# Reading a nanobody interface on a DUF4258 domain-containing protein

The starting design is a 117-residue nanobody that sits mainly against the strands of its target, a DUF4258 domain-containing protein. All structures and binding effects here are computed predictions, not measurements.

Target sequence: MNEKLILQTIAFMINNGARIIETGHATERMEERRINKRDIVEILLNPTYISNERESNQYYGKNNYRVMGKHDWSVVVSVYYPEKLIIITVID

Starting nanobody: QVQLVESGGGLVQSGDSLRLSCTASGRISDFLLVGWYRQAPGKRRELVADIFEDGRTDYADSVKGRFTISRDNTKDTVYLQMNSLKPEDTAVYYCNALDLRDSEEYWGKGTQVTVSS

Predicted starting complex, target first:
């Protein structure tokens, strides 16, 4: 699935009430970096960059994407269309 | 490959209770979450309740206080206790499980719950 389609899918999901679910790890990283859920939504809706994280050894899984946005913050998100967006971690 | 098998659906009257069960062919404790979605005719599939590996639970607002999700790791089963059922709860109820290690989302075939007034 190409990057443009993935971003459109994520935006569609958010705008149609998909759950944004933080892993325990993501919650810890969000607190450490003072990044809240509103910031996550803003990054996902206004991205500057996306990559497939499958090739990354840090965050494995076929549905994982790194989405960068404001302040060069990134969210690693796993997409389970149409109901769930799983926040794996955040990167500042 | 994990299989999820639902049971406990049926036809009941408003105000009745039902208990749904979802049994996994693998270890239920290995999933990030296991839970229930439901779909009524003409509506989108919606969350009912989830239970997370760490014991955290999440409920749709429409079922809070009436439904309770629980897990028995020794039987690899998740339960949905549904009390004070309403006609609006009529739907097919699907068990859902998410395993982040293999990036797989699993769905059961669903069980019908029908609540008559």
């Amino acid at each position: 699935m190409n990057e443009k389609l993935i971003l459109q899918t994520i935006a569609f999901m958010i705008n149609n009430g998909a759950r944004i679910i933080e892993t325990g790890h993501a919650t810890e990283r969000m607190e450490e970096r003072r990044i809240n859920k509103r910031d996550i939504v803003e990054i996902l809706l206004n991205p500057t960059y996306i990559s497939n994280e499958r090739e990354s050894n840090q965050y494995y899984g076929k549905n994982n994407y790194r989405v960068m946005g404001k302040h060069d913050w990134s969210v690693v998100v796993s997409v389970y269309y149409p109901e769930k967006l799983i926040i794996i971690t955040v990167i500042d | 490959q994990v299989q999820l098998v639902e049971s406990g659906g049926g036809l009941v009257q408003s105000g009745d209770s039902l208990r749904l069960s979802c049994t996994a062919s693998g270890r239920i404790s290995d999933f990030l979450l296991v839970g229930w979605y439901r779909q009524a005719p003409g509506k989108r599939r919606e969350l009912v309740a989830d239970i997370f590996e760490d014991g955290r639970t999440d409920y749709a607002d429409s079922v809070k206080g009436r439904f309770t999700i629980s897990r028995d790791n020794t039987k690899d089963t998740v339960y949905l206790q549904m009390n004070s059922l309403k006609p609006e709860d009529t739907a097919v109820y699907y068990c859902n499980a998410l395993d982040l290690r293999d990036s797989e989302e699993y769905w059961g075939k669903g069980t019908q719950v029908t609540v008559s007034s």

Residues are numbered sequentially along each chain, not by an antibody scheme. The binder's Leu32, Phe52, Leu98 and Leu100 cover a hydrophobic patch formed by the target's Ile21, Tyr80, Ile86 and Ile88. Around it, binder Asp50 and Asp58 form salt bridges with target Arg19, while binder Arg45, Glu104 and Glu105 pair with target Glu83, Lys62 and Lys84, respectively. Each mutant is made from the running best and compared with it.

## 1. What does E104G do in CDR3?

Prediction: Affinity is essentially unchanged, so the starting design stays. The binder gives up its salt bridge to target Lys62, and glycine only grazes target Tyr80. That charge pair appears dispensable.

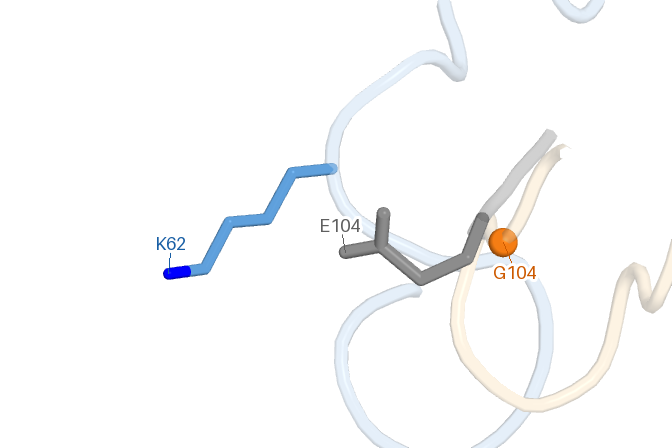
E104G near target Lys62, with the old side chain gray, the new one orange and target residues blue. Throughout, dashed lines are the polar contacts of just the one model drawn; the discussion ignores those that don't recur across predictions.

## 2. How does E105T, next along CDR3, fare?

Prediction: It comes out behind and is dropped. Binder Glu105 lies against target Tyr80 and pairs with Lys84, despite the nearby negative charge of Glu83. Threonine is shorter and neutral, so it probably cannot replace that pairing, though the mutant has no reliable pose to confirm this.

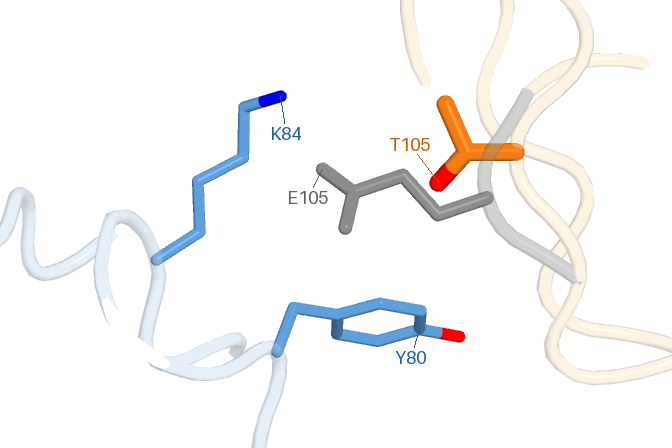
E105T with target Tyr80 and Lys84.

## 3. What happens when L98F joins E104G in CDR3?

Prediction: The pair strongly destabilizes the complex and is discarded, its pose uncertain. Since E104G alone is neutral, suspicion falls on L98F. Binder Leu98 nestles against target Tyr80 and Ile86, where a rigid ring may not fit.

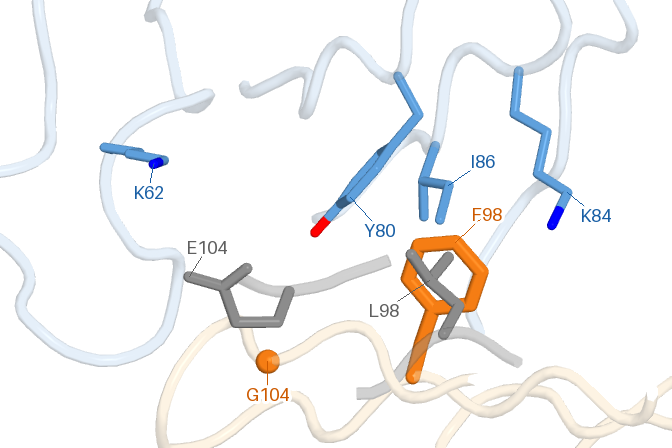
L98F and E104G with target Lys62, Tyr80, Lys84 and Ile86.

## 4. What about R56H in CDR2 with N96Q in CDR3?

Prediction: This mutant falls far behind and is not kept. In the running best, binder Arg56 hydrogen-bonds to the backbone of target Glu22, and binder Asn96 to target Lys84. Changing their reach could upset either bond, but the pose is unresolved and neither mutation can be singled out.

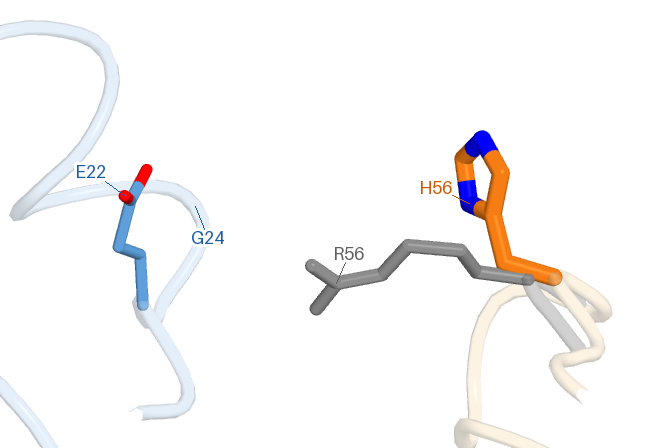
R56H, laid onto the earlier design's pose, with target Glu22 and Gly24.

## 5. How do L32W in CDR1 and S103W in CDR3 perform together?

Prediction: They come out ahead, and this mutant becomes the running best. Binder Leu32 touches only target Ile86, whereas Trp32 also covers Ile21 and Thr23. Binder Ser103 rests on target Gly61 and Lys62, hydrogen-bonding to the latter's backbone. Trp103 instead lies on Thr23, Ile86 and Ile88, and its backbone hydrogen-bonds to Tyr80.

Elsewhere, binder Arg56 loses its bond to Glu22, Leu100 leaves Ile88, and Glu105 no longer sits near the like-charged Glu83. Broader hydrophobic burial plausibly outweighs the lost contacts, although the credit cannot be divided between the tryptophans.

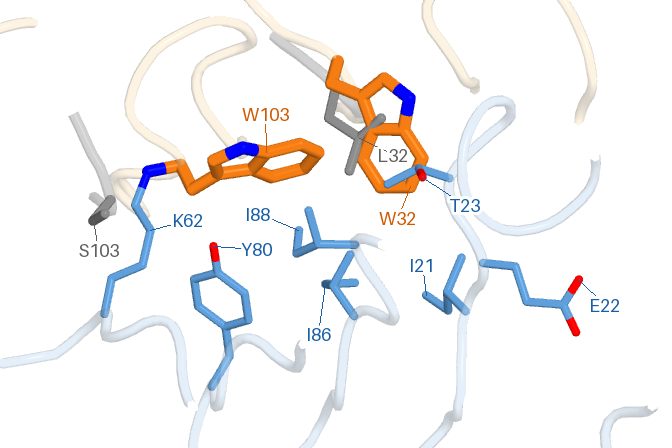
L32W and S103W with target Ile21, Thr23, Tyr80, Ile86 and Ile88.

## 6. What follows from E105I in CDR3?

Prediction: Affinity decreases sharply, and binder Glu105 stays. Isoleucine could in principle pack against target Tyr80, but it cannot form the salt bridge to Lys84. No dependable pose emerges.

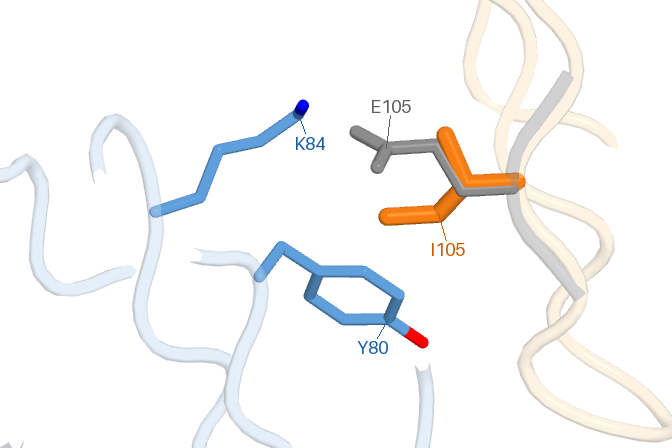
E105I, laid onto the earlier design's pose, with target Tyr80 and Lys84.

## 7. How does the complex respond to N96W in CDR3?

Prediction: It is greatly destabilized, and the mutation is dropped. Binder Asn96 offers target Lys84 a compact hydrogen-bond partner. Tryptophan lacks that amide oxygen and may crowd the site, an inference because the mutant's placement is uncertain.

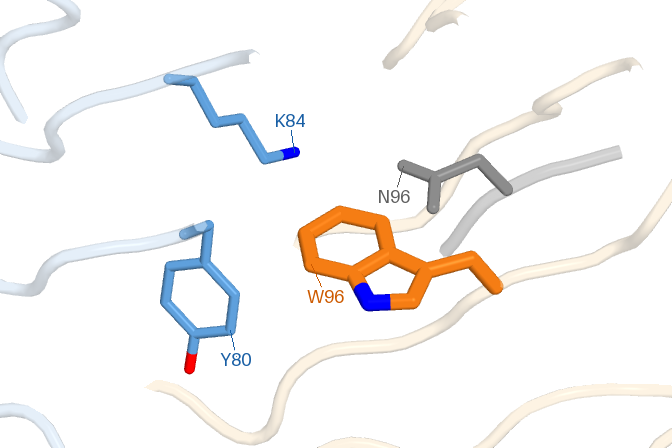
N96W with target Tyr80 and Lys84.

## 8. Where does E104F in CDR3 leave the design?

Prediction: It comes out level, so the running best stands. Binder Glu104 now only brushes target Lys62, and phenylalanine finds no lasting contact. Little is lost or gained.

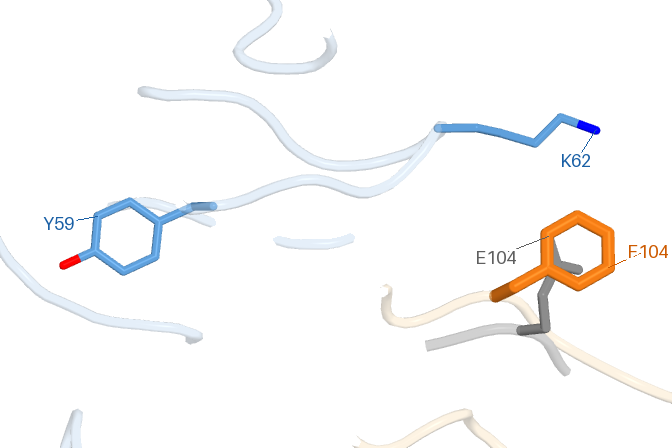
E104F with target Tyr59 and Lys62.

## 9. What is the effect of W32F in CDR1?

Prediction: Affinity increases, and the mutation is carried forward. Binder Phe32 covers the same target residues as tryptophan, Ile21, Thr23 and Ile86, while binder Glu104 settles against Lys62. The smaller ring may fit more comfortably, but the contacts alone do not explain the gain.

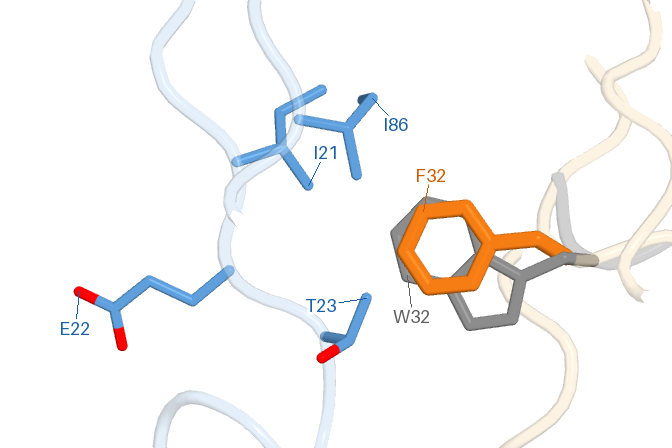
W32F with target Ile21, Glu22, Thr23 and Ile86.

## 10. How do D50N in CDR2 and L98R in CDR3 fare?

Prediction: They come out far behind and are discarded, with no trustworthy pose. D50N removes a charge that pairs with target Arg19. L98R puts a positive charge where leucine packs against target Tyr80, Ile86 and the positive Lys84. Either could be responsible.

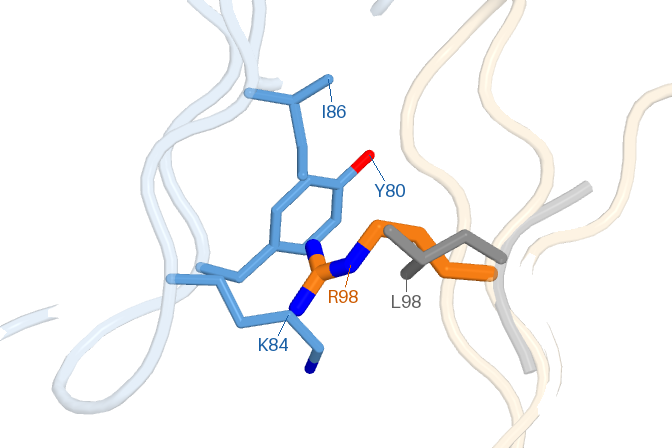
L98R, laid onto the earlier design's pose, with target Tyr80, Lys84 and Ile86.

## 11. What does E104T bring to CDR3?

Prediction: Affinity holds about steady, and the mutation is not adopted. Binder Glu104 both touches and forms a salt bridge with target Lys62, whereas threonine makes no persistent contact. As with glycine and phenylalanine, losing glutamate costs little, perhaps because water competes for this pairing.

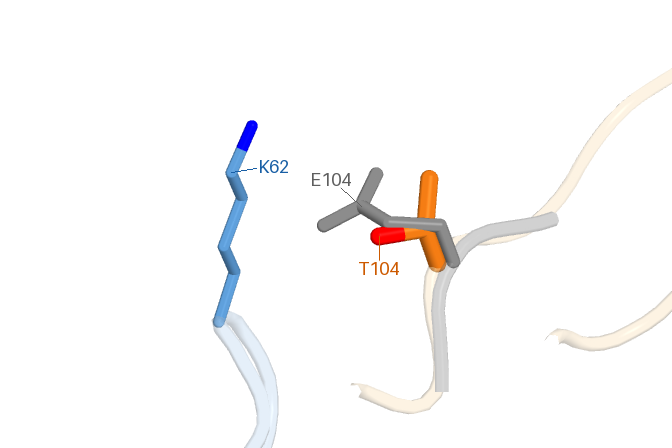
E104T with target Lys62.

## 12. And E105M in CDR3?

Prediction: Affinity decreases steeply, so the running best is unchanged. Methionine is about as long and flexible as glutamate, yet gives no credible pose. Together with threonine and isoleucine, it suggests that target Lys84 needs a negative charge here, and that covering Tyr80 is not enough.

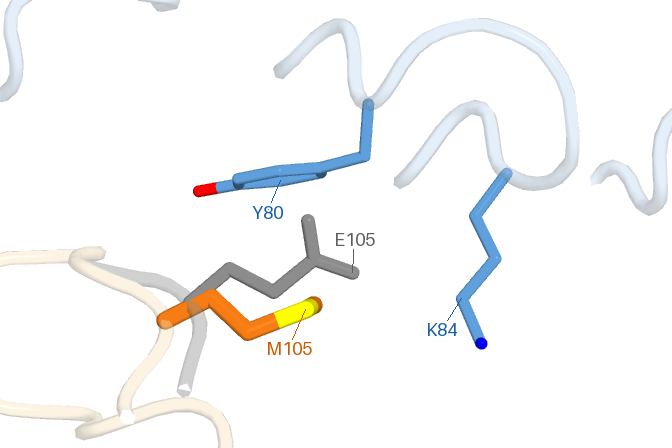
E105M with target Tyr80 and Lys84.

## 13. What comes of L33T in CDR1?

Prediction: The mutant is roughly even with the running best, which keeps its leucine. Binder Leu33 leans on target Lys84, while the shorter threonine has no steady partner. This packing seems to contribute little.

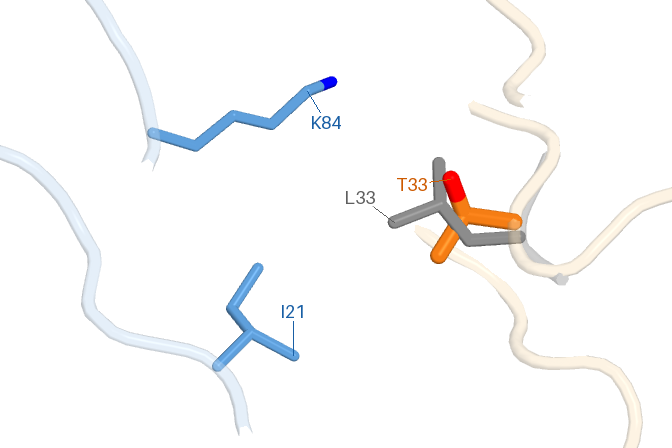
L33T with target Ile21 and Lys84.

## 14. How does F52V in CDR2 compare?

Prediction: Stability barely changes, and the mutation is left behind. Binder Phe52 rests on target Ile21, which valine hardly reaches. Binder Tyr37 shifts its hydrogen bond from target Arg19 to Lys84, and binder Asp58 packs against Arg19. Either the ring matters little or these adjustments compensate.

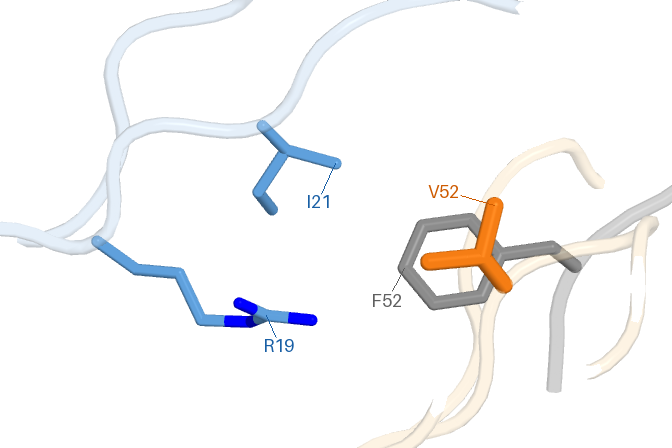
F52V with target Arg19 and Ile21.

## 15. What do F32N in CDR1 and D50Y in CDR2 do together?

Prediction: They heavily destabilize the complex and are not retained. F32N replaces the ring covering target Ile21, Thr23 and Ile86 with a small polar group. D50Y trades the salt bridge to target Arg19 for a bulky neutral side chain. Both are plausible causes, and the pose is too uncertain to separate them.

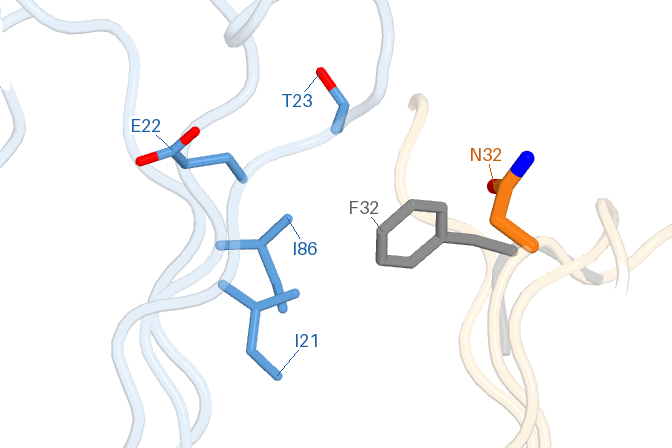
F32N, laid onto the earlier design's pose, with target Ile21, Thr23 and Ile86.

## 16. What changes with F52R in CDR2?

Prediction: The mutant comes out ahead and becomes the running best. Binder residue 52 exchanges packing on target Ile21 for a hydrogen bond to the backbone of Glu22. Binder Tyr37 again switches from target Arg19 to Lys84. Because that switch accompanies F52V without a gain, arginine's long reach to the backbone is the likelier explanation.

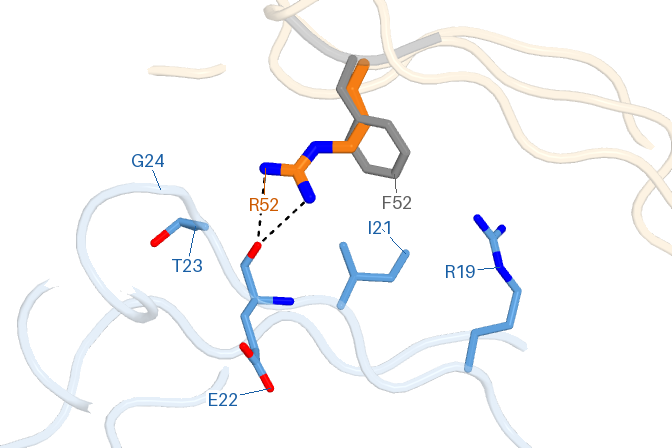
F52R with target Arg19, Ile21, Glu22, Thr23 and Gly24.

## What this target wants from a binder

The overall best design carries L32F, F52R and S103W. It comes out far ahead of the start in the prediction, with a confidently modelled interface.

Final nanobody: QVQLVESGGGLVQSGDSLRLSCTASGRISDFFLVGWYRQAPGKRRELVADIREDGRTDYADSVKGRFTISRDNTKDTVYLQMNSLKPEDTAVYYCNALDLRDWEEYWGKGTQVTVSS

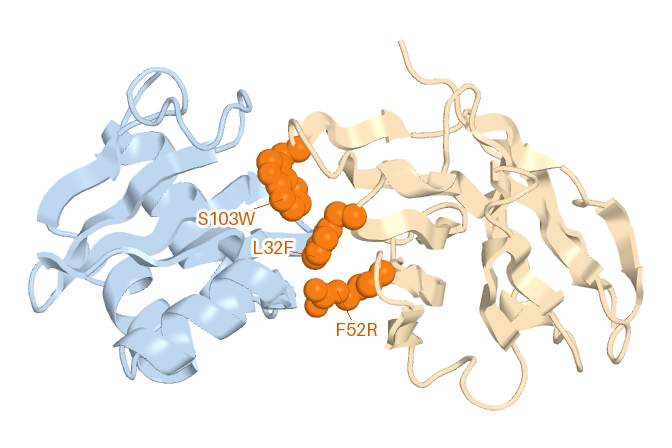
The final complex, with the target pale blue, the binder pale orange and side chains that differ from the start as orange spheres.

The predictions favor aromatic cover for the target's Ile21, Thr23, Ile86 and Ile88. Phenylalanine suits binder position 32 better than tryptophan, and Trp103 lies on the same patch, although it is never tested alone. Binder Leu98 fits against target Tyr80 and Ile86, and Arg52 reaches the backbone of target Glu22.

They also favor polar partners for the target's charges, most clearly a negative Glu105 and a compact Asn96 for target Lys84. Binder Asp50 and Asp58 pair with target Arg19, and binder Arg45 with Glu83, though their individual contributions are not isolated. Binder positions 33 and 104 tolerate the changes tried.

The changes to avoid are neutral side chains at binder position 105, a bulky one at 96 and probably a ring at 98. Replacing Asp50 or putting a charge at 98 also looks risky, though that evidence comes only from paired mutations.